The starting design was a 93-residue minibinder set against a penicillin-binding transpeptidase domain-containing protein from Roseobacteraceae.

Target sequence: MAVFNLSRACRRFGWAIAAVTAMSNVSLADAVLDRDLFADTIGDKSSSFLALDLQSDQRCMLSDSDLETRHAPWSTFKIPNMLIALGTGHATGINDWRDWDRERRPPLAYWPREWRQGQTLESAFRRSALWYFQDIALDVGAPQYRETLTQWGYGNASAPNGSDSFWLGGPLALSVNEQTRFLQRLLTGGLTVDKAHLAGLMQAAEAGPLGNLTLYGKTGAGPVREGEFSGMFEGWYVGWLMHGDATKVVFAHHARGRNFSAIRSFRQSFAKDLLIACGFATGAK

Starting binder sequence: DDVKATVELKKGDKSVRVDYVEAKKIGNDLQIMFMANLEDDDDEEDYFVVALLDENGDITVDVFNSDDDDDLDLEIIVEIEKNGKKSKLHKKI

Modelled complex:
């Protein structure tokens, strides 16, 4: 894959805007990455990407991204769900242990072995262990989800009574814009979230280095049509970049492909490529 | 409900063969799901394999695992017998 040097194109720096009373605060022009430069990587997949530099307010997007259509969050819902579990006291911390109840939660065909055991909140987040968060969802209850998700502006905030699966293919849905805005508000103090709970989320979501920054994120995926694992898949990679304790960038990537294999690694790897192309991270090796 | 199906996965000198764990009708097609574990001295990988048998007896297959590597280096052999009719797919991914 030939990587075009997009750092100049993505980083329309604001040095040209310095003459106004808000010269340091005048937004840089949004950066738009040319989709055609990534055509071999994208192939026949759909890909929509948005990132936001939290210091400059500069946005960077992949051209022709669909930023407004709402999609199910799938396991990216574990980000708000962890915070809700902690905030309501249904989890006492990231080490909060739950035994796997085989009778209530019999394993499904797609369960990896690592889900077939007890979990902490942190391990369930990292393994994306569905049953743990489904038990949380029943404990929290739909009215609390609707209230909190509405206050947080989390998509359509849809949580039907009695559901432990409303983030899996719907009815809960949100757009690339809404994922990015939720993360922006979360990480800039715009949501009512206890700092200790946010620190727990950061510990669970840490995904290692990207250049001189630390990447945090959560994947999600599922079949576009319920139970049709042999057909079209959609998925997400959403997260943020930090330098030390300072959050620098938030981002969301949504993809759709003809099967899971088409998007499995693409969700994360292409998001990283785009962050580098935006100039929001330096090229890693 | 006369369905028999196996998948064999090969990676290097290692292989595993398992029976299907679930079959589901999708329109006129049959979705067949397998869960296989391929052990290595240093590592174990779970493979969730989904095969689709269409009306013409053609099989397509997809594989899910926890790795983020696009090249699985995996040889897949699916055999499905439905109502006495046998179908086979041999694919390397």
């Amino acid at each position: 894959m030939a990587v075009f040097n997009l750092s100049r194109a993505c980083r329309r720096f604001g040095w040209a805007i310095a003459a106004v009373t808000a010269m340091s605060n005048v937004s840089l022009a949004d950066a738009v990455l040319d989709r055609d430069l990534f055509a071999d990587t994208i192939g026949d997949k759909s890909s929509s990407f948005l990132a936001l530099d939290l210091q400059s307010d500069q946005r960077c997007m992949l051209s022709d991204s669909d930023l407004e259509t709402r999609h199910a969050p799938w396991s990216t819902f574990k980000i708000p769900n962890m915070l809700i579990a902690l905030g309501t006291g249904h989890a006492t911390g990231i080490n909060d242990w739950r035994d796997w109840d085989r009778e209530r939660r019999p394993p499904l065909a797609y369960w990896p072995r690592e889900w077939r055991q007890g979990q902490t909140l942190e391990s369930a987040f990292r393994r994306s262990a569905l049953w743990y968060f489904q038990d949380i969802a029943l404990d929290v209850g739909a009215p609390q989800y609707r209230e909190t998700l509405t206050q947080w502006g989390y998509g359509n905030a849809s949580a039907p009574n009695g559901s432990d699966s409303f983030w899996l293919g719907g009815p809960l849905a949100l757009s690339v814009n809404e994922q990015t805005r939720f993360l922006q508000r979360l990480l800039t103090g715009g949501l009512t979230v206890d700092k200790a709970h946010l620190a727990g989320l950061m510990q669970a979501a840490e995904a290692g280095p990207l250049g001189n920054l630390t990447l945090y994120g959560k994947t999600g995926a599922g079949p576009v049509r319920e139970g049709e694992f042999s057909g079209m898949f959609e998925g997400w990679y959403v997260g943020w970049l930090m330098h030390g304790d300072a959050t620098k960038v938030v981002f969301a990537h949504h993809a759709r492909g003809r099967n899971f294999s088409a998007i499995r690694s693409f969700r994360q790897s292409f998001a990283k490529d785009l962050l580098i192309a935006c100039g929001f991270a330096t090229g890693a090796k | 409900d006369d369905v028999k199906a196996t998948v064999e996965l090969k990676k290097g000198d290692k292989s595993v063969r398992v029976d299907y764990v679930e079959a589901k009708k999708i329109g006129n097609d049959l979705q067949i799901m397998f869960m296989a574990n391929l052990e290595d001295d240093d590592d174990e990988e779970d493979y969730f394999v989904v095969a689709l048998l269409d009306e013409n007896g053609d099989i397509t297959v997809d594989v899910f695992n926890s790795d983020d590597d696009d090249d699985l280096d995996l040889e897949i052999i699916v055999e499905i017998e439905k109502n006495g009719k046998k179908s086979k797919l041999h694919k390397k991914i």

The binder laid its strands across a patch of target loops and helices. In the middle, its Met35, Phe48, Val50, Leu52 and Phe64 covered a largely aromatic surface formed by target Ala109, Tyr110, Phe229, Ser230, Phe233 and Phe260. Around this, binder Ile26 and Gln31 met the target loop from Gly227 to Ser230, binder Glu44 and Asp46 paired with target Arg113, and binder Asp62, Asp69 and Asp70 lay along the target stretch from Asn259 to Ser265.

All structures and binding outcomes described here were computed, not measured. Each candidate was made from the best design so far, called the working design.

## Candidate 1: Q31R

Binder Gln31 rested against target Glu228 and hydrogen-bonded to the backbone of Gly227, Phe229 and Ser230, as well as to the Ser230 side chain. The predicted call on Q31R was worse binding. The binder could no longer be placed reliably, perhaps because a long, positive arginine fitted poorly against the loop's hydrogen-bonding groups. Gln31 stayed.

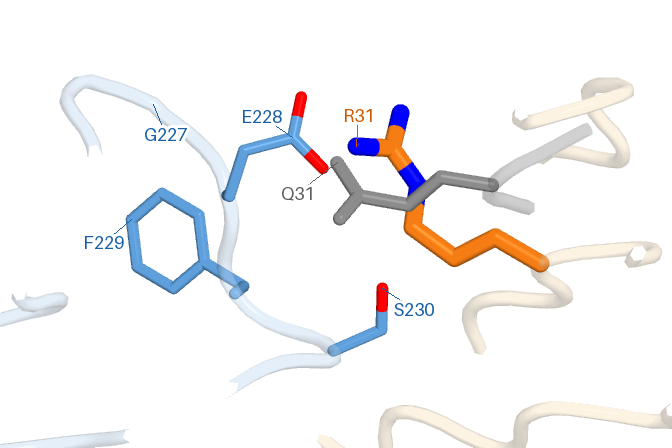
Q31R beside target Gly227, Glu228, Phe229 and Ser230, with the old side chain gray, the new one orange and target residues blue. Dashes in these pictures mark polar contacts in a single prediction; the text counts only contacts that most of the models share.

## Candidate 2: N37T

Binder Asn37 only grazed target Arg113. Where N37T was made, predicted affinity was essentially preserved. Threonine made the same faint contact, suggesting that one small polar residue served as well as another. The mutation was not kept.

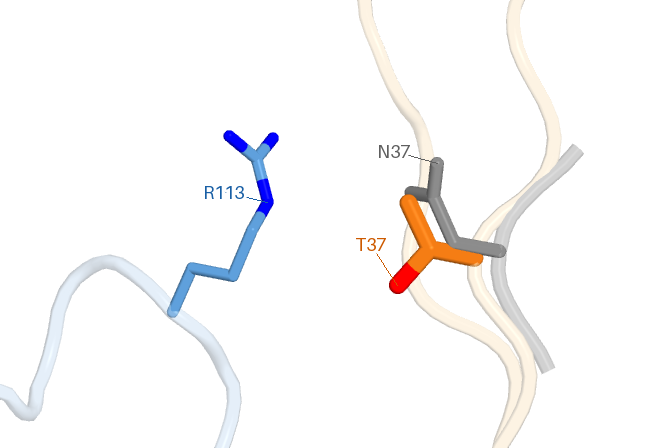
N37T beside target Arg113.

## Candidate 3: N37G+L52I+D68E

Binder Asn37 lay near target Arg113, binder Leu52 sat against target Ser230, and binder Asp68 brushed target Arg264 and Ser265. According to the model, N37G+L52I+D68E likely diminished binding.

Gly37 and Ile52 kept the old contacts, while Glu68 hydrogen-bonded to target Thr219, leaned on Phe260 and formed a salt bridge with Arg267. Nearby, a backbone hydrogen bond to target Arg264 passed from binder Asp69 to Asp70. The added contacts did not explain the decline. Glycine may have loosened its strand, but no mutation was isolated, and all three were dropped.

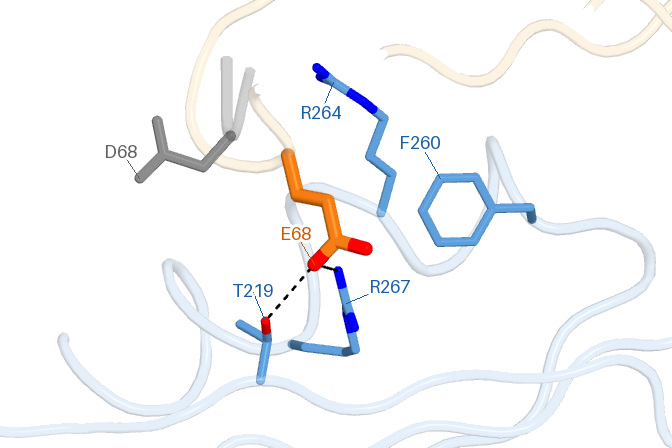
D68E, with the old binder laid onto the new pose, among target Thr219, Phe260, Arg264 and Arg267.

## Candidate 4: K24Y

Binder Lys24 made glancing contact with target Glu226 and Gly227. Carrying K24Y, the binder was about unchanged in predicted binding relative to the working design. Tyrosine skimmed the same residues and Glu228, apparently finding little surface on which to bury its ring. Elsewhere, binder Gln31 gained packing against target Phe229, and binder Asp69 lost its backbone bond to target Arg264. Lys24 was retained.

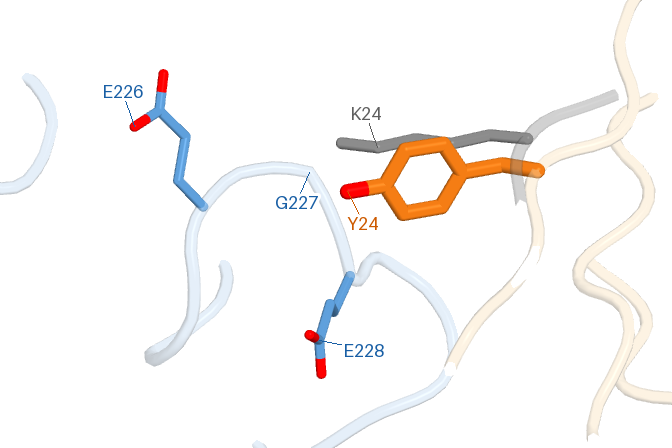
K24Y near target Glu226, Gly227 and Glu228.

## Candidate 5: E22R

Binder Glu22, on a strand at the rim of the interface, scarcely reached target Ala109. For E22R, the computed verdict was far worse binding. No dependable pose emerged, and so slight an original contact could not account for the loss. Reversing the charge may have weakened the acidic binder's attraction to a site bearing Arg113 and Arg264. The mutation was discarded.

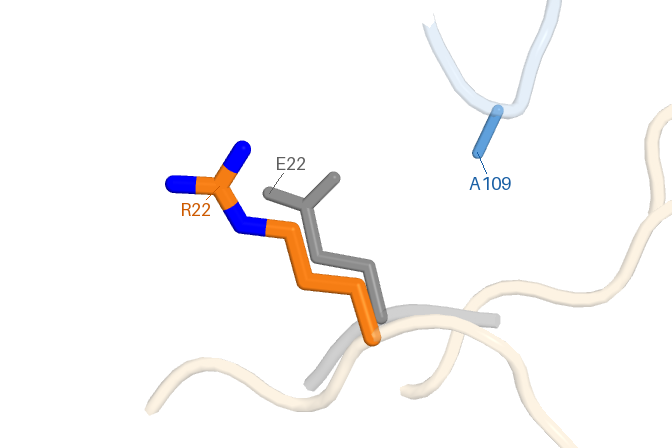
E22R near target Ala109.

## Candidate 6: D46A

Binder Asp46 lay against target Arg113, formed a salt bridge with it and hydrogen-bonded to its backbone. With D46A in place, modelled affinity slipped. The binder's position became uncertain, plausibly because alanine could supply neither the charge nor the hydrogen-bond acceptor. Asp46 stayed.

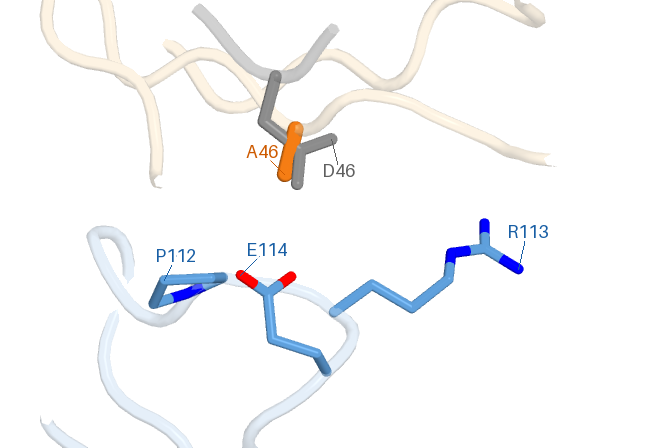
D46A beside target Pro112, Arg113 and Glu114.

## Candidate 7: I26L+F48Y+D67L

Binder Ile26 contacted target Glu228, binder Phe48 nestled among target Ala109, Tyr110 and Phe229, and binder Asp67 just reached target Arg264. The model indicated that I26L+F48Y+D67L likely diminished binding greatly. It gave no trustworthy arrangement to inspect. Forcing a tyrosine hydroxyl into a nonpolar contact was one possible cause, though either leucine could have contributed. None was carried forward.

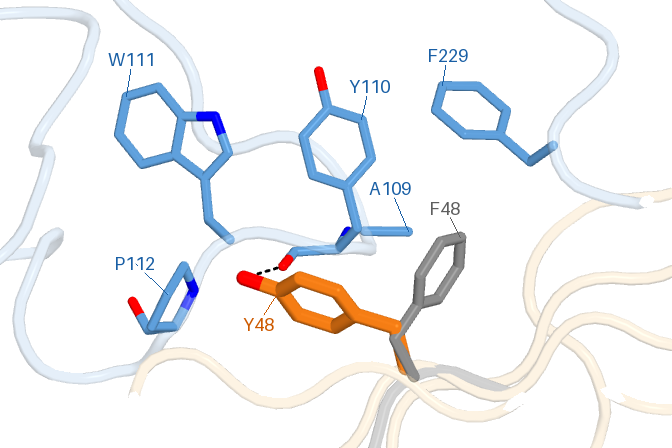
F48Y among target Ala109, Tyr110, Trp111, Pro112 and Phe229.

## Candidate 8: Q31E

Binder Gln31 still held the target's Gly227 to Ser230 loop through hydrogen bonds. Carrying Q31E, the binder was predicted to bind better than the working design.

Glu31 hydrogen-bonded to the backbone of target Phe229 and Ser230, packed against Ser230 and bonded to its hydroxyl. Binder Lys24 took over the bond to the target Gly227 backbone. A carboxylate of glutamine's size probably suited the loop's backbone NH groups and hydroxyl, which would also explain the poor showing of arginine, a hydrogen-bond donor. Q31E entered the working design.

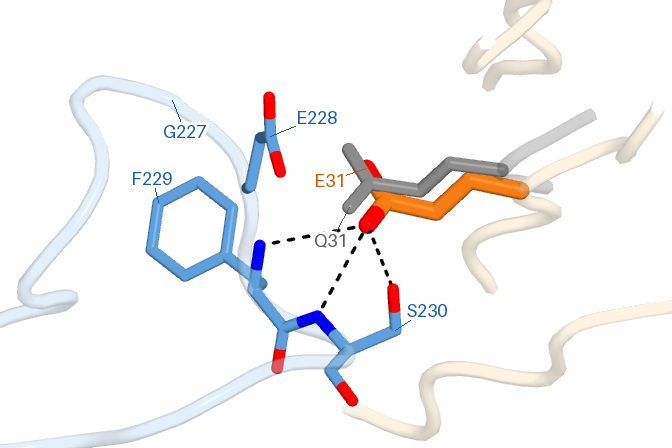
Q31E beside target Gly227, Glu228, Phe229 and Ser230.

## Candidate 9: N65T

In the new working design, binder loop residue Asn65 hydrogen-bonded to target Arg264. The predicted call on N65T was better binding. Threonine gave up that bond and only brushed target Phe260 and Arg264, so the contacts did not explain the gain. Its branched side chain may have steadied the backbone where strand turned into loop. N65T was kept alongside Q31E.

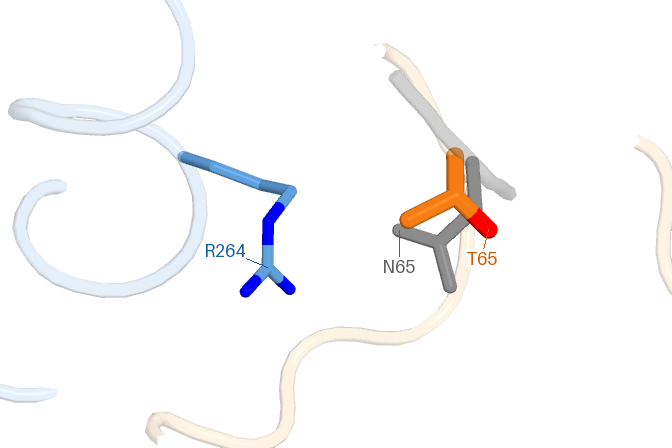
N65T beside target Arg264.

## Candidate 10: I26R+F48L+D68G

Binder Ile26 rested on target Glu228, binder Phe48 spanned target Ala109, Tyr110 and Phe229, and binder Asp68 skirted target Arg264, Ser265 and Gln268. Where I26R+F48L+D68G was made, predicted affinity fell sharply.

Arg26 kept the contact with target Glu228 and bonded to the Gly227 backbone, while binder Lys24 lost that bond. Leu48 packed against target Tyr110 alone, and Gly68 remained peripheral. Losing a ring that bridged two target loops was a plausible cause, though it could not be separated from the other mutations. The set was rejected.

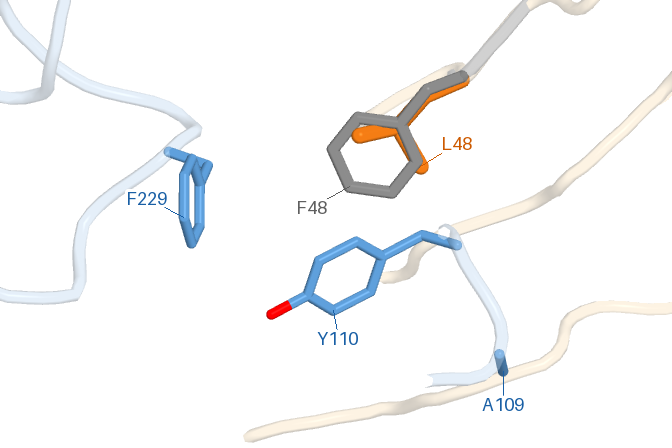
F48L among target Ala109, Tyr110 and Phe229.

## Candidate 11: F64Y

Binder Phe64 sat in a cluster of target rings, Phe229, Phe233 and Phe260. By the model's account, F64Y likely diminished binding. Tyrosine kept this packing and even added a hydrogen bond to the target Phe229 backbone. That bond may not have repaid the cost of stripping water from the hydroxyl in such nonpolar surroundings. Phe64 stayed.

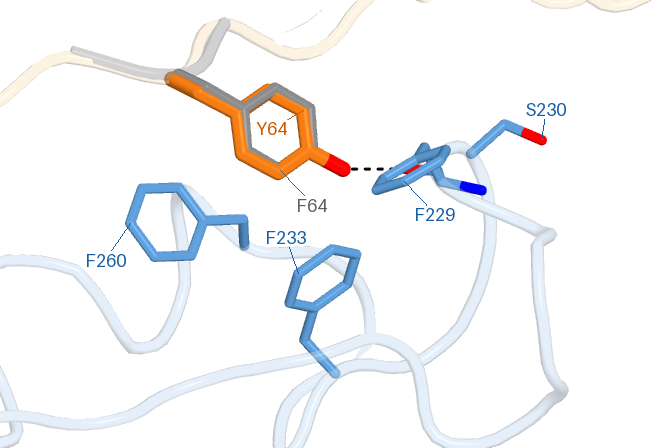
F64Y among target Phe229, Ser230, Phe233 and Phe260.

## Candidate 12: D68Y

Binder Asp68 had only marginal contact with target Arg264, Ser265 and Gln268. With D68Y, the binder was expected to bind about as well as the working design. The ring settled against target Arg264 and Gln268, but covering this polar edge apparently added little. The mutation was not adopted.

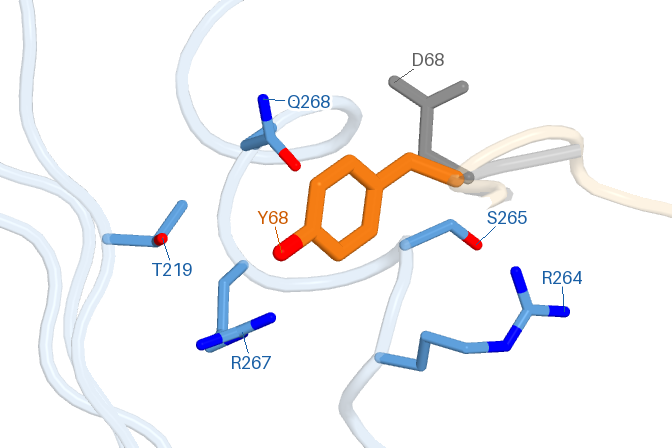
D68Y near target Thr219, Arg264, Ser265, Arg267 and Gln268.

## Candidate 13: E45M

Binder Glu45 made no lasting contact with the target. The computed call on E45M was no real difference. Methionine found no partner either. Side chains alternate faces along a strand, so this one probably pointed away while its neighbours engaged target Arg113. Glu45 remained.

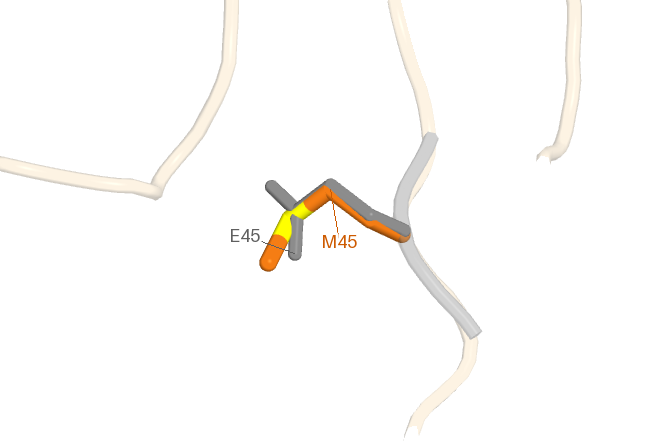
E45M, with no target residue close enough to be drawn.

## Candidate 14: N28K+D67S+D69E

Among the binder's loop residues, Asn28 had no stable target contact, while Asp67 and Asp69 each hydrogen-bonded through their own backbone to target Arg264. Where N28K+D67S+D69E was made, predicted affinity climbed.

Ser67 and Glu69 kept the backbone bonds, and Lys28 stayed clear of the target, leaving the gain unexplained by contacts. A shift in loop shape or overall charge may have helped, but no single mutation could be credited. All three joined the working design.

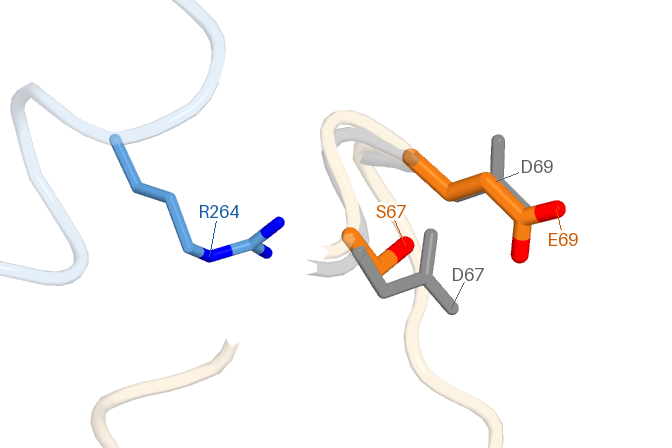
D69E and D67S beside target Arg264.

## Candidate 15: E44L+S66Q+L89A

Binder Glu44 lay along target Arg113 and formed a salt bridge with it, whereas binder Ser66 and Leu89 had no persistent target contacts. The model suggested that E44L+S66Q+L89A likely had little effect on binding.

Leu44 lost the salt bridge but kept the packing, Gln66 gained a hydrogen bond to the target Arg127 backbone, and Ala89 remained out of contact. Either the salt bridge mattered little or the other mutations offset its loss. The set was not kept.

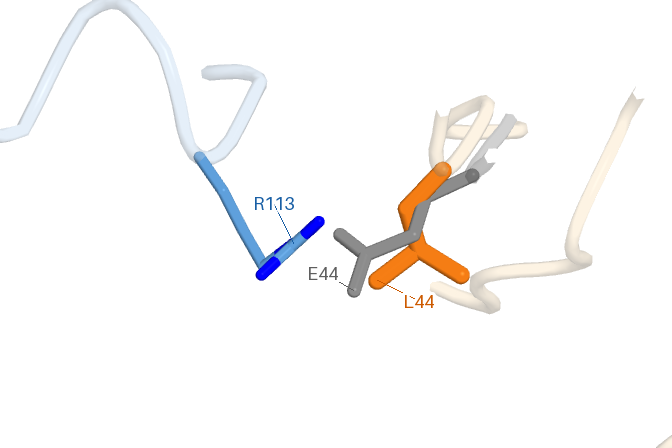
E44L beside target Arg113.

## The resulting design

The best design overall was candidate 14, carrying N28K+Q31E+N65T+D67S+D69E. It was predicted to bind far better than the starting design, and its interface was modelled with confidence.

Final binder sequence: DDVKATVELKKGDKSVRVDYVEAKKIGKDLEIMFMANLEDDDDEEDYFVVALLDENGDITVDVFTSSDEDDLDLEIIVEIEKNGKKSKLHKKI

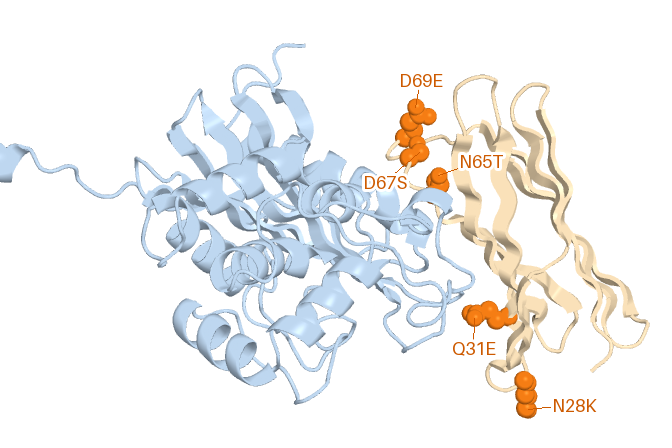
The whole final complex, with the target pale blue, the binder pale orange and side chains that differ from the start as orange spheres.

For this target, the predictions favored a nonpolar strand surface bordered by acidic side chains. At its center, binder Phe48 joined the target's Tyr110 and Phe229 loops, and binder Phe64 met target Phe229, Phe233 and Phe260. Binder Ile26, Met33, Met35, Val50 and Leu52 supplied the surrounding packing.

At the border, the predictions favored glutamate at binder position 31 for the target Phe229 and Ser230 backbone, and aspartate at binder position 46 for target Arg113. Binder Asp62 similarly held target Phe260 and Ser261, although it was never varied. In the binder loop facing target Arg264, threonine was preferred to asparagine at 65. Ser67 and Glu69, favored as a set with Lys28, made their bonds through the backbone.

The predictions argued against arginine at binder positions 22 or 31, alanine at 46 and tyrosine at 64. Replacing Ile26 or Phe48 also looked risky, though they were only changed together and with other mutations. Extra contacts from binder position 68 brought no predicted benefit, so matching the chemistry of existing contacts appeared more useful than adding new ones at the edge.